Mutating an antibody Fv against a DsrE-like protein

The target was a DsrE-like protein from Zymobacter: MAATSLLITLNHAPHGSAWAREGLEVALVAASLDQSVTLLLAGDGVFVALRGQEAGPLGQKGTLRMLEGLEMYDIGPIQVDKASLKARGLSSDHLIEGCVMCDARALLSRHANILVF

The starting antibody Fv, numbered sequentially along each chain, was: VH: EVQLVESGGALVQPGRSLRLSCAASGFTFSKSVMHWVRQAPGKGLEWVSGIKANGGPMGYADSVKGRFTISRDNAKNSLYLQVNSLRAEDTALYYCVKFPAIFSITGSKEAFQAYWGQGTLVTVSS VL: DIVMTQFPLSLPVTPGEPASISCRSSQSNPYKDISDYLDWYLQKPGQSPQLLIYLNSKRASGVPDRFSGSGSGTDFTLKISRVEAEDVGVYYCMQRLKPYTFGQGTRLEIK

Backbone model:
Amino acid sequence: MAATSLLITLNHAPHGSAWAREGLEVALVAASLDQSVTLLLAGDGVFVALRGQEAGPLGQKGTLRMLEGLEMYDIGPIQVDKASLKARGLSSDHLIEGCVMCDARALLSRHANILVF
Amino acid sequence: EVQLVESGGALVQPGRSLRLSCAASGFTFSKSVMHWVRQAPGKGLEWVSGIKANGGPMGYADSVKGRFTISRDNAKNSLYLQVNSLRAEDTALYYCVKFPAIFSITGSKEAFQAYWGQGTLVTVSS
Amino acid sequence: DIVMTQFPLSLPVTPGEPASISCRSSQSNPYKDISDYLDWYLQKPGQSPQLLIYLNSKRASGVPDRFSGSGSGTDFTLKISRVEAEDVGVYYCMQRLKPYTFGQGTRLEIK
């Protein structure tokens, strides 16, 4: 039987609130403790993974550093809700390398341990 | 250029121990997940163990649990495998490996490269 | 542990002809799609393995476009559209859900 995975869902953009940063911090802690973690970007959370997003002086520097940290923990490809991308006029070409398009509803329905940010 | 150079393999009797080493250069070792993979003569590839950048082990293949210990020294850019209670079936060429990154913020092609050393041979024979 | 099973184990091919290698996982993961964790490697005679395909379908840098990977669920395929002499060696699939496991290898030979 496969070990239970923690699904961390980011629904907020990296700018304008601390929600994305807080979600990434939880993901980093869980991954550092060798817990199976899946990171899902949905709604405005899809902006967390935009390619070429330079940290502004204040806002997104922290989220980019946290994504870099997650890369070191082998958490797997970032799951990105296809419907949320389409609704925002985005495609996978706009995202950093290592994102995979998914159906967020299906992913959520498969997990028992879900945190939403 | 990237190099992974393994050492420490030898011909030993069953029940003995060895320490395998891997010297890394040409990439940021301290930020990389590192692995050992072995290949018995004439056989396929078998993952042995991995270790996170911070030094926490990622687990071990069932065939080596309790006998092998992976470690690293980021200051020396070195990866280690302590192989204890060796058995005939541990005879293999042991590779030091970096697997491709799963994702990359920069999109660098180098992040998605895999690096393998030449291997160090452990022979366990009476 | 997820067992990766390759077919065929031996694959003689005429140069210029296509080749196809299958890899099947013994189980799926309810939370993570194995295709997001699947690599293909080639070990040429006398050499260390080299990466061909990562994340099921992405070609590693420097790998010719005659190599392609695909698959979903538990079934994955590496295709070579036109086999060349330098393609000889043993091909391995590998999945990266811990513990990592390799297929047993497919030996591609020129006949």
């Amino acid at each position: 039987m496969a070990a239970t995975s923690l699904l961390i869902t980011l629904n907020h953009a990296p700018h304008g609130s601390a929600w994305a940063r807080e979600g990434l911090e939880v993901a980093l802690v869980a991954a550092s403790l060798d817990q199976s973690v899946t990171l899902l970007l949905a709604g405005d959370g899809v902006f967390v993974a935009l390619r070429g997003q330079e940290a502004g002086p204040l806002g997104q520097k922290g989220t980019l550093r946290m994504l870099e940290g997650l890369e070191m923990y082998d958490i797997g490809p970032i799951q990105v809700d296809k419907a949320s991308l389409k609704a925002r006029g985005l495609s996978s070409d706009h995202l950093i390398e290592g994102c995979v398009m998914c159906d967020a509803r299906a992913l959520l329905s498969r997990h028992a341990n879900i945190l939403v940010f | 250029e990237v190099q992974l150079v393994e050492s420490g393999g030898a011909l030993v009797q069953p029940g003995r121990s060895l320490r395998l080493s891997c010297a890394a250069s040409g990439f940021t070792f301290s930020k990389s997940v590192m692995h050992w993979v072995r290949q018995a003569p004439g056989k396929g590839l078998e993952w042995v163990s991995g270790i996170k950048a911070n030094g926490g082990p990622m687990g071990y293949a069932d065939s080596v649990k309790g006998r092998f210990t992976i470690s690293r020294d980021n200051a020396k850019n070195s990866l280690y495998l302590q192989v204890n209670s060796l058995r005939a079936e541990d005879t293999a060429l042991y590779y030091c490996v970096k697997f491709p990154a799963i994702f990359s913020i920069t999109g660098s092609k180098e992040a998605f490269q895999a690096y393998w050393g030449q291997g160090t041979l452990v022979t366990v024979s009476s | 542990d997820i067992v990766m099973t390759q077919f065929p184990l031996s694959l003689p091919v005429t140069p210029g002809e296509p080749a196809s290698i299958s890899c099947r996982s013994s189980q799926s993961n309810p939370y993570k799609d194995i295709s997001d964790y699947l690599d293909w490697y080639l070990q040429k005679p006398g050499q260390s393995p080299q990466l061909l395909i990562y994340l099921n379908s992405k070609r590693a840098s420097g790998v010719p476009d005659r190599f392609s990977g695909s698959g979903s669920g538990t079934d994955f395929t590496l295709k070579i559209s036109r086999v060349e002499a330098e393609d000889v060696g043993v091909y391995y699939c590998m999945q990266r859900l811990k513990p990592y496991t390799f297929g047993q290898g497919t030996r591609l030979e020129i006949k």

Nothing was measured in a laboratory: a model predicted every structure, and its score for the interface decided each outcome.

1. The first mutation, light-chain Asp36Val in CDR-L1, decreased predicted affinity. The aspartate had rested against target Pro77 and Val100 while hydrogen bonding to target Gln79. Valine kept the packing, but its branched hydrocarbon side chain could not form the bond and may have been a poor neighbour for the glutamine. The starting design remained the parent sequence.

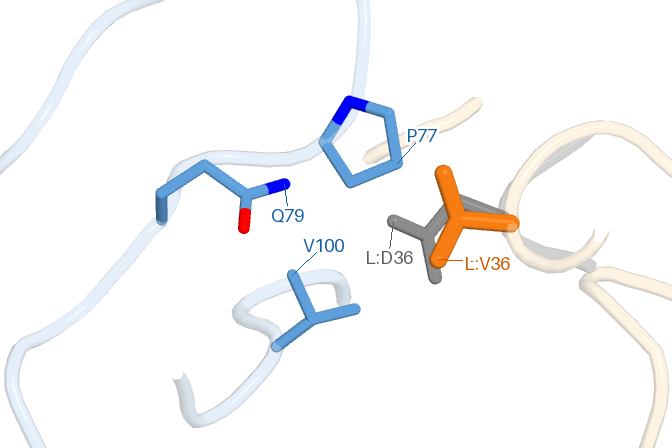
Light-chain Asp36Val, with the old side chain in gray, the new one in orange, and target Pro77, Gln79 and Val100 in blue. Each close-up shows one of several predicted models, with close polar atoms joined by dashes; the text follows the consensus of the predictions, so the two can differ.

2. Light-chain Tyr37Met, at the next position in the loop, left predicted affinity about the same. The tyrosine had lain against Gly76 and Pro77 in a target loop, whereas methionine reached only the proline. The aromatic ring apparently offered little that a flexible hydrophobic side chain could not supply. The mutation was not kept.

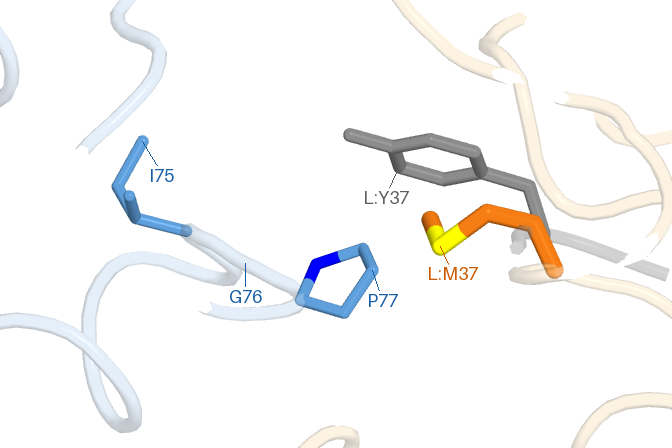
Light-chain Tyr37Met beside target Ile75, Gly76 and Pro77.

3. Heavy-chain Phe103Met, in CDR-H3, came out level with the parent sequence in the prediction. Phenylalanine had nestled among target Leu67, Leu70, Glu71, Ile75, Ile78 and Gly98. Methionine met target Leu70, Ile78, Ile96 and Gly98, and the salt bridge between light-chain Lys98 and target Asp34 disappeared. This largely hydrophobic patch seemed to accept either large nonpolar side chain. Phenylalanine stayed.

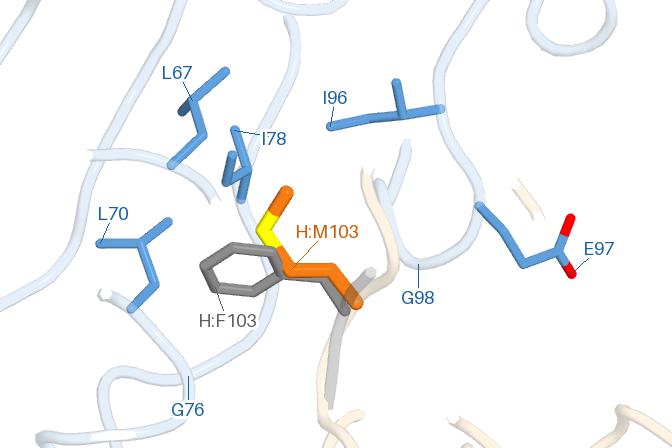
Heavy-chain Phe103Met among target Leu67, Leu70, Ile78, Ile96 and Gly98.

4. With light-chain Asp36Asn, affinity was expected to change little. Asparagine held the packing against target Pro77 and Val100 but lost the hydrogen bond to target Gln79, while light-chain Tyr31 picked up target Ala3. Neither that bond nor the negative charge therefore looked essential, and valine's disadvantage more likely reflected its shape or lack of polarity. The parent sequence kept aspartate.

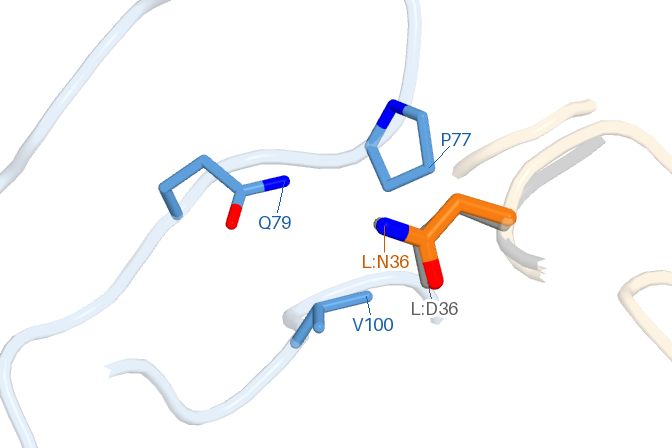
Light-chain Asp36Asn with target Pro77, Gln79 and Val100.

5. The light-chain Lys32Ile mutant was inferior by the score and was set aside. This CDR-L1 lysine had donated a hydrogen bond to the backbone of Val37, in a target strand. Isoleucine, shorter and without a side-chain donor, found no lasting contact, and light-chain Tyr31 drew away from target Ser5. A new bond from heavy-chain Lys52 to the backbone of target Ala31 apparently did not compensate.

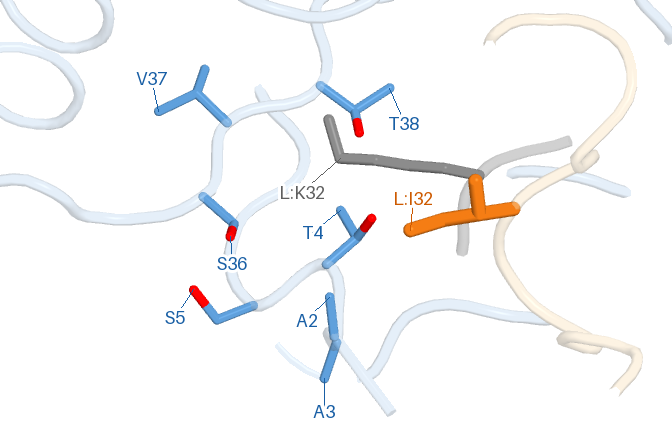
Light-chain Lys32Ile near target Ser5, Ser36, Val37 and Thr38.

6. Light-chain Tyr31Glu, also in CDR-L1, made no appreciable difference to predicted affinity and was not adopted. Like tyrosine, glutamate lay against target Thr4, Ser5 and His111, but it gave up target Arg110 and added a hydrogen bond to the backbone of target Ser5. Light-chain Lys32 also bonded to target Ser36, and light-chain Leu55 met target Pro77. These gains may simply have balanced the missing ring.

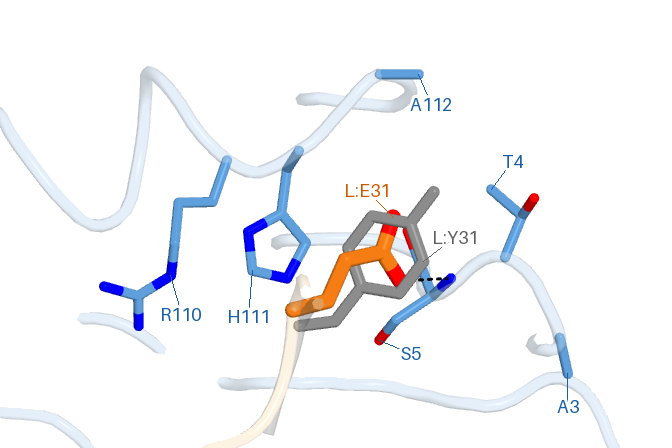
Light-chain Tyr31Glu beside target Thr4, Ser5, Arg110 and His111.

7. Light-chain Lys32Trp came out behind in the prediction. Tryptophan leaned on target Thr38 but did not reproduce lysine's bond to the backbone of target Val37. Light-chain Tyr31 again lost target Ser5, and light-chain Lys98 lost its salt bridge to target Asp34, although heavy-chain Ala53 gained a backbone hydrogen bond with target Met72. Together with the isoleucine mutant, this suggested that hydrophobic bulk was a poor substitute for lysine's long reach and polar tip. Lysine was retained.

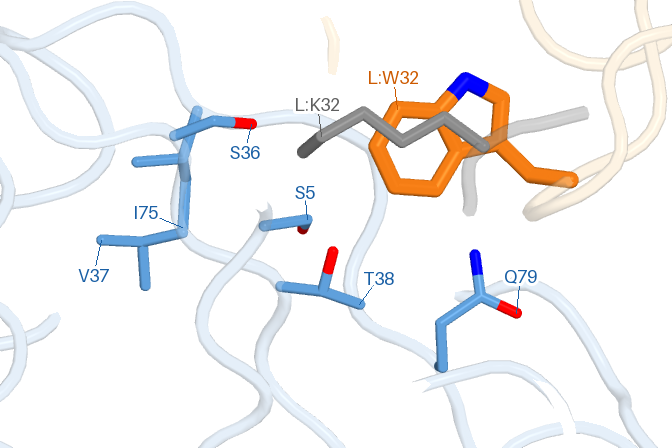
Light-chain Lys32Trp near target Ser5, Ser36, Val37 and Thr38.

8. By the score, light-chain Pro30Glu was equivalent to the parent sequence. This CDR-L1 proline had touched target Ala2 and bonded through its backbone to target Arg110, whereas glutamate only grazed the arginine. The old contacts seemed dispensable, and placing opposite charges near each other did not create a salt bridge. Proline stayed.

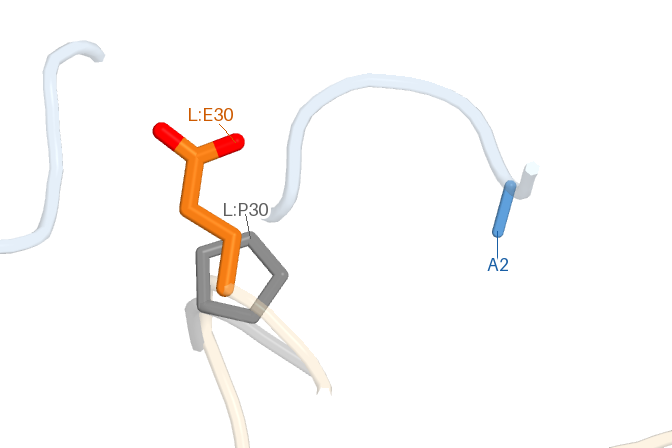
Light-chain Pro30Glu with target Ala2.

9. Light-chain Tyr37Arg increased predicted affinity. Where tyrosine had only rested on target Gly76 and Pro77, arginine hydrogen bonded to the backbones of target Asp74 and Gly76 and formed a salt bridge with that aspartate. This acidic loop plausibly suited a positively charged donor better than tyrosine or methionine. Heavy-chain Val33 also met target Met72, and the backbones of heavy-chain Ala53 and Ile102 bonded to target Met72 and Glu71, respectively, while heavy-chain Phe103 left target Ile75. This mutant became the parent sequence.

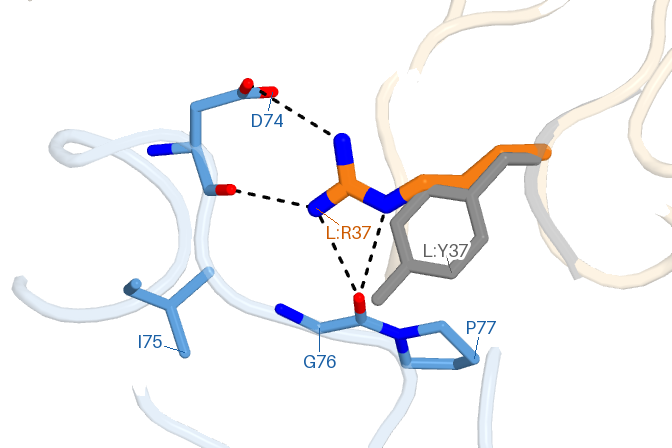
Light-chain Tyr37Arg beside target Asp74, Ile75, Gly76 and Pro77.

10. Light-chain Asn29Arg, in CDR-L1, was expected to reduce affinity sharply and was discarded. Asparagine had merely brushed target Ala2, and arginine had no stable partner, so the local contacts did not explain so large a drop. Farther away, heavy-chain Ile102 lost its backbone bond to target Glu71, and heavy-chain Lys31 and Phe103 lost packing against target Glu68 and Gly76, respectively. The mutation may have disturbed how the whole antibody sat.

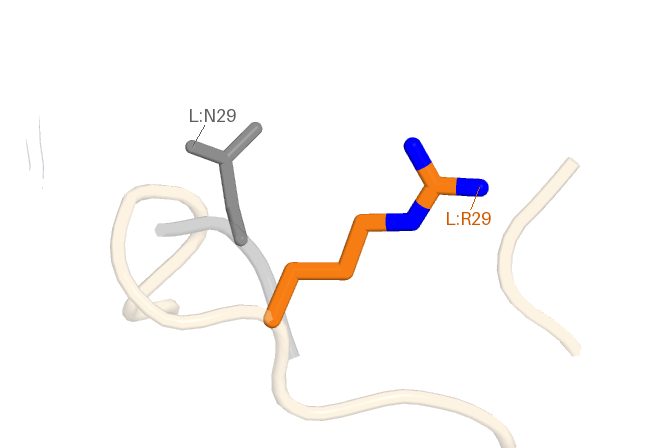
Light-chain Asn29Arg, with the old binder laid onto the new pose and no target residue close enough to draw.

11. Heavy-chain Ile102His, in CDR-H3, came out ahead in the prediction. Histidine preserved isoleucine's backbone bond to target Glu71 and its packing against target Gly76 and Pro77. It added a side-chain hydrogen bond to that glutamate and lay against both it and target Asp74, so a polar ring probably matched this acidic surface better. Heavy-chain Ala101 and the backbone of heavy-chain Phe103 also engaged target Glu71, and light-chain Asp33 formed a salt bridge with target Arg110. In exchange, light-chain Arg37 lost its bonds to target Asp74, and heavy-chain Lys31 its packing against target Glu68. The mutation joined light-chain Tyr37Arg in the parent sequence.

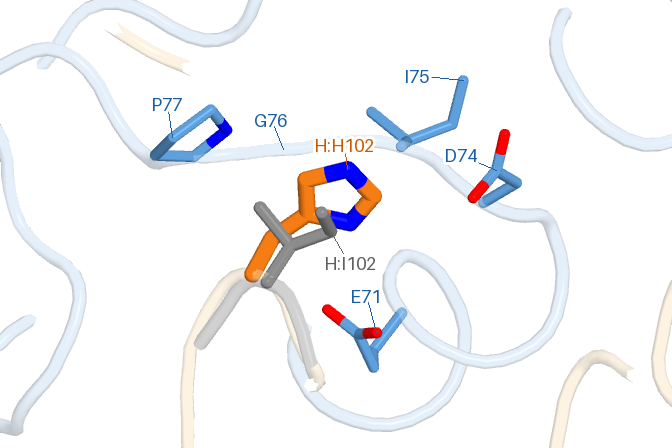
Heavy-chain Ile102His with target Glu71, Asp74, Gly76 and Pro77.

12. Predicted affinity held steady with heavy-chain Ala101Val. Alanine and valine both touched only target Glu71, so the extra methyl groups at this CDR-H3 position seemed to fit without finding anything new to grip. The parent sequence was unchanged.

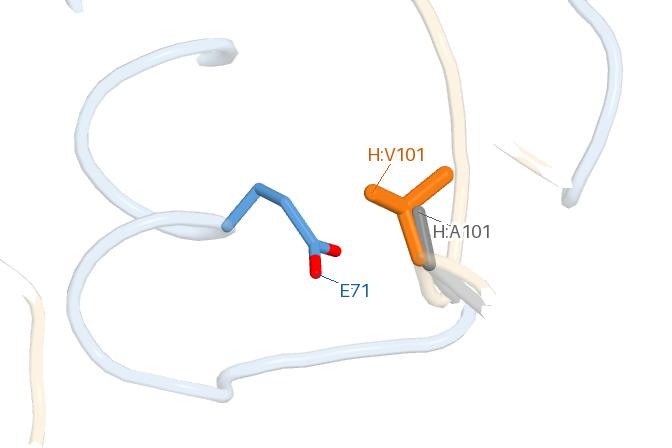
Heavy-chain Ala101Val beside target Glu71.

13. Light-chain Asp36Thr was far inferior by the score and was dropped. Packing against target Pro77 and Val100 survived, but the hydrogen bond to target Gln79 vanished, as did the salt bridge from light-chain Asp33 to target Arg110. Threonine is polar like the tolerated asparagine, yet branches next to the backbone like valine. That pointed to shape as a cause, although those mutants came from an earlier parent sequence.

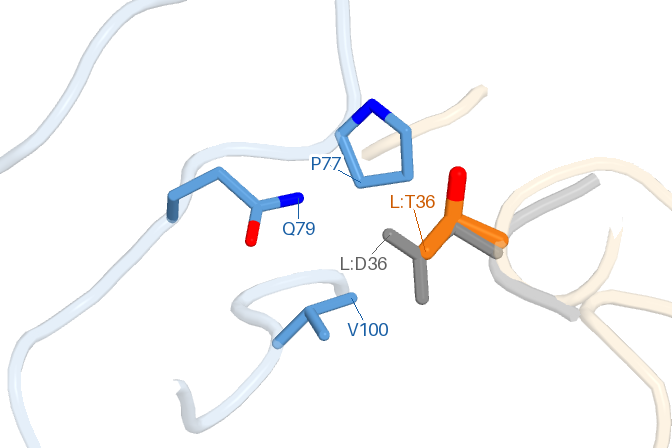
Light-chain Asp36Thr with target Pro77, Gln79 and Val100.

14. Light-chain Asp36Pro decreased predicted affinity greatly and was not carried forward. Proline still touched target Pro77 and Val100 but made no bond to target Gln79. Heavy-chain His102 lost its side-chain bond to target Glu71 and its packing against target Glu71 and Asp74. New hydrogen bonds from heavy-chain Lys52, light-chain Tyr31 and light-chain Arg37 to target Ala31, Arg110 and Ile75, respectively, did not rescue the mutant. Proline restricts the backbone and may have reshaped CDR-L1 enough to unsettle CDR-H3.

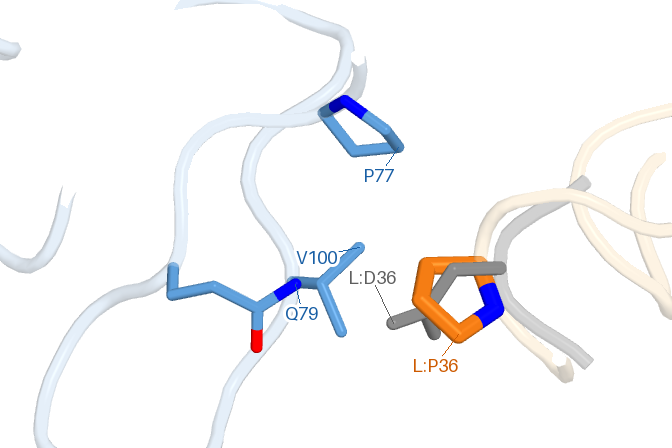
Light-chain Asp36Pro with target Pro77, Gln79 and Val100.

The best design was mutant 11, which carried light-chain Tyr37Arg and heavy-chain Ile102His. It came out far ahead of the start in the prediction, with a confidently modelled interface. Its sequence was: VH: EVQLVESGGALVQPGRSLRLSCAASGFTFSKSVMHWVRQAPGKGLEWVSGIKANGGPMGYADSVKGRFTISRDNAKNSLYLQVNSLRAEDTALYYCVKFPAHFSITGSKEAFQAYWGQGTLVTVSS VL: DIVMTQFPLSLPVTPGEPASISCRSSQSNPYKDISDRLDWYLQKPGQSPQLLIYLNSKRASGVPDRFSGSGSGTDFTLKISRVEAEDVGVYYCMQRLKPYTFGQGTRLEIK

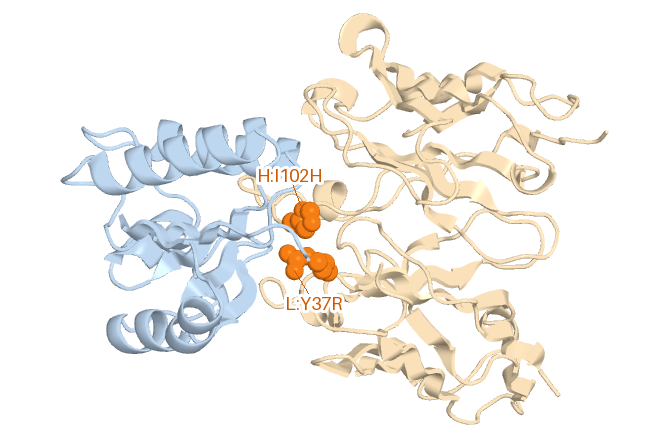
The final complex, with the target in pale blue, the antibody in pale orange and the mutated side chains as orange spheres.

Overall, the predictions favored hydrogen-bonding side chains facing the target's acidic stretch from Glu71 to Gly76: histidine at heavy-chain 102 and arginine at light-chain 37. A large nonpolar residue at heavy-chain 103, either phenylalanine or methionine, suited the patch around target Ile78. In CDR-L1, they favored lysine at light-chain 32, reaching the backbone of target Val37, and aspartate at light-chain 36 beside target Gln79, with asparagine tolerated in the starting design. Salt bridges from heavy-chain Lys31 to target Glu68, and from heavy-chain Lys52 and light-chain Lys98 to target Asp34, also featured in the final model, though those positions were never mutated.

The mutations tried at light-chain 30 and 31 and heavy-chain 101 mattered little. The predictions argued against hydrophobic replacements at light-chain 32, against valine, threonine or proline at light-chain 36, and against arginine at light-chain 29, even though that position hardly met the target.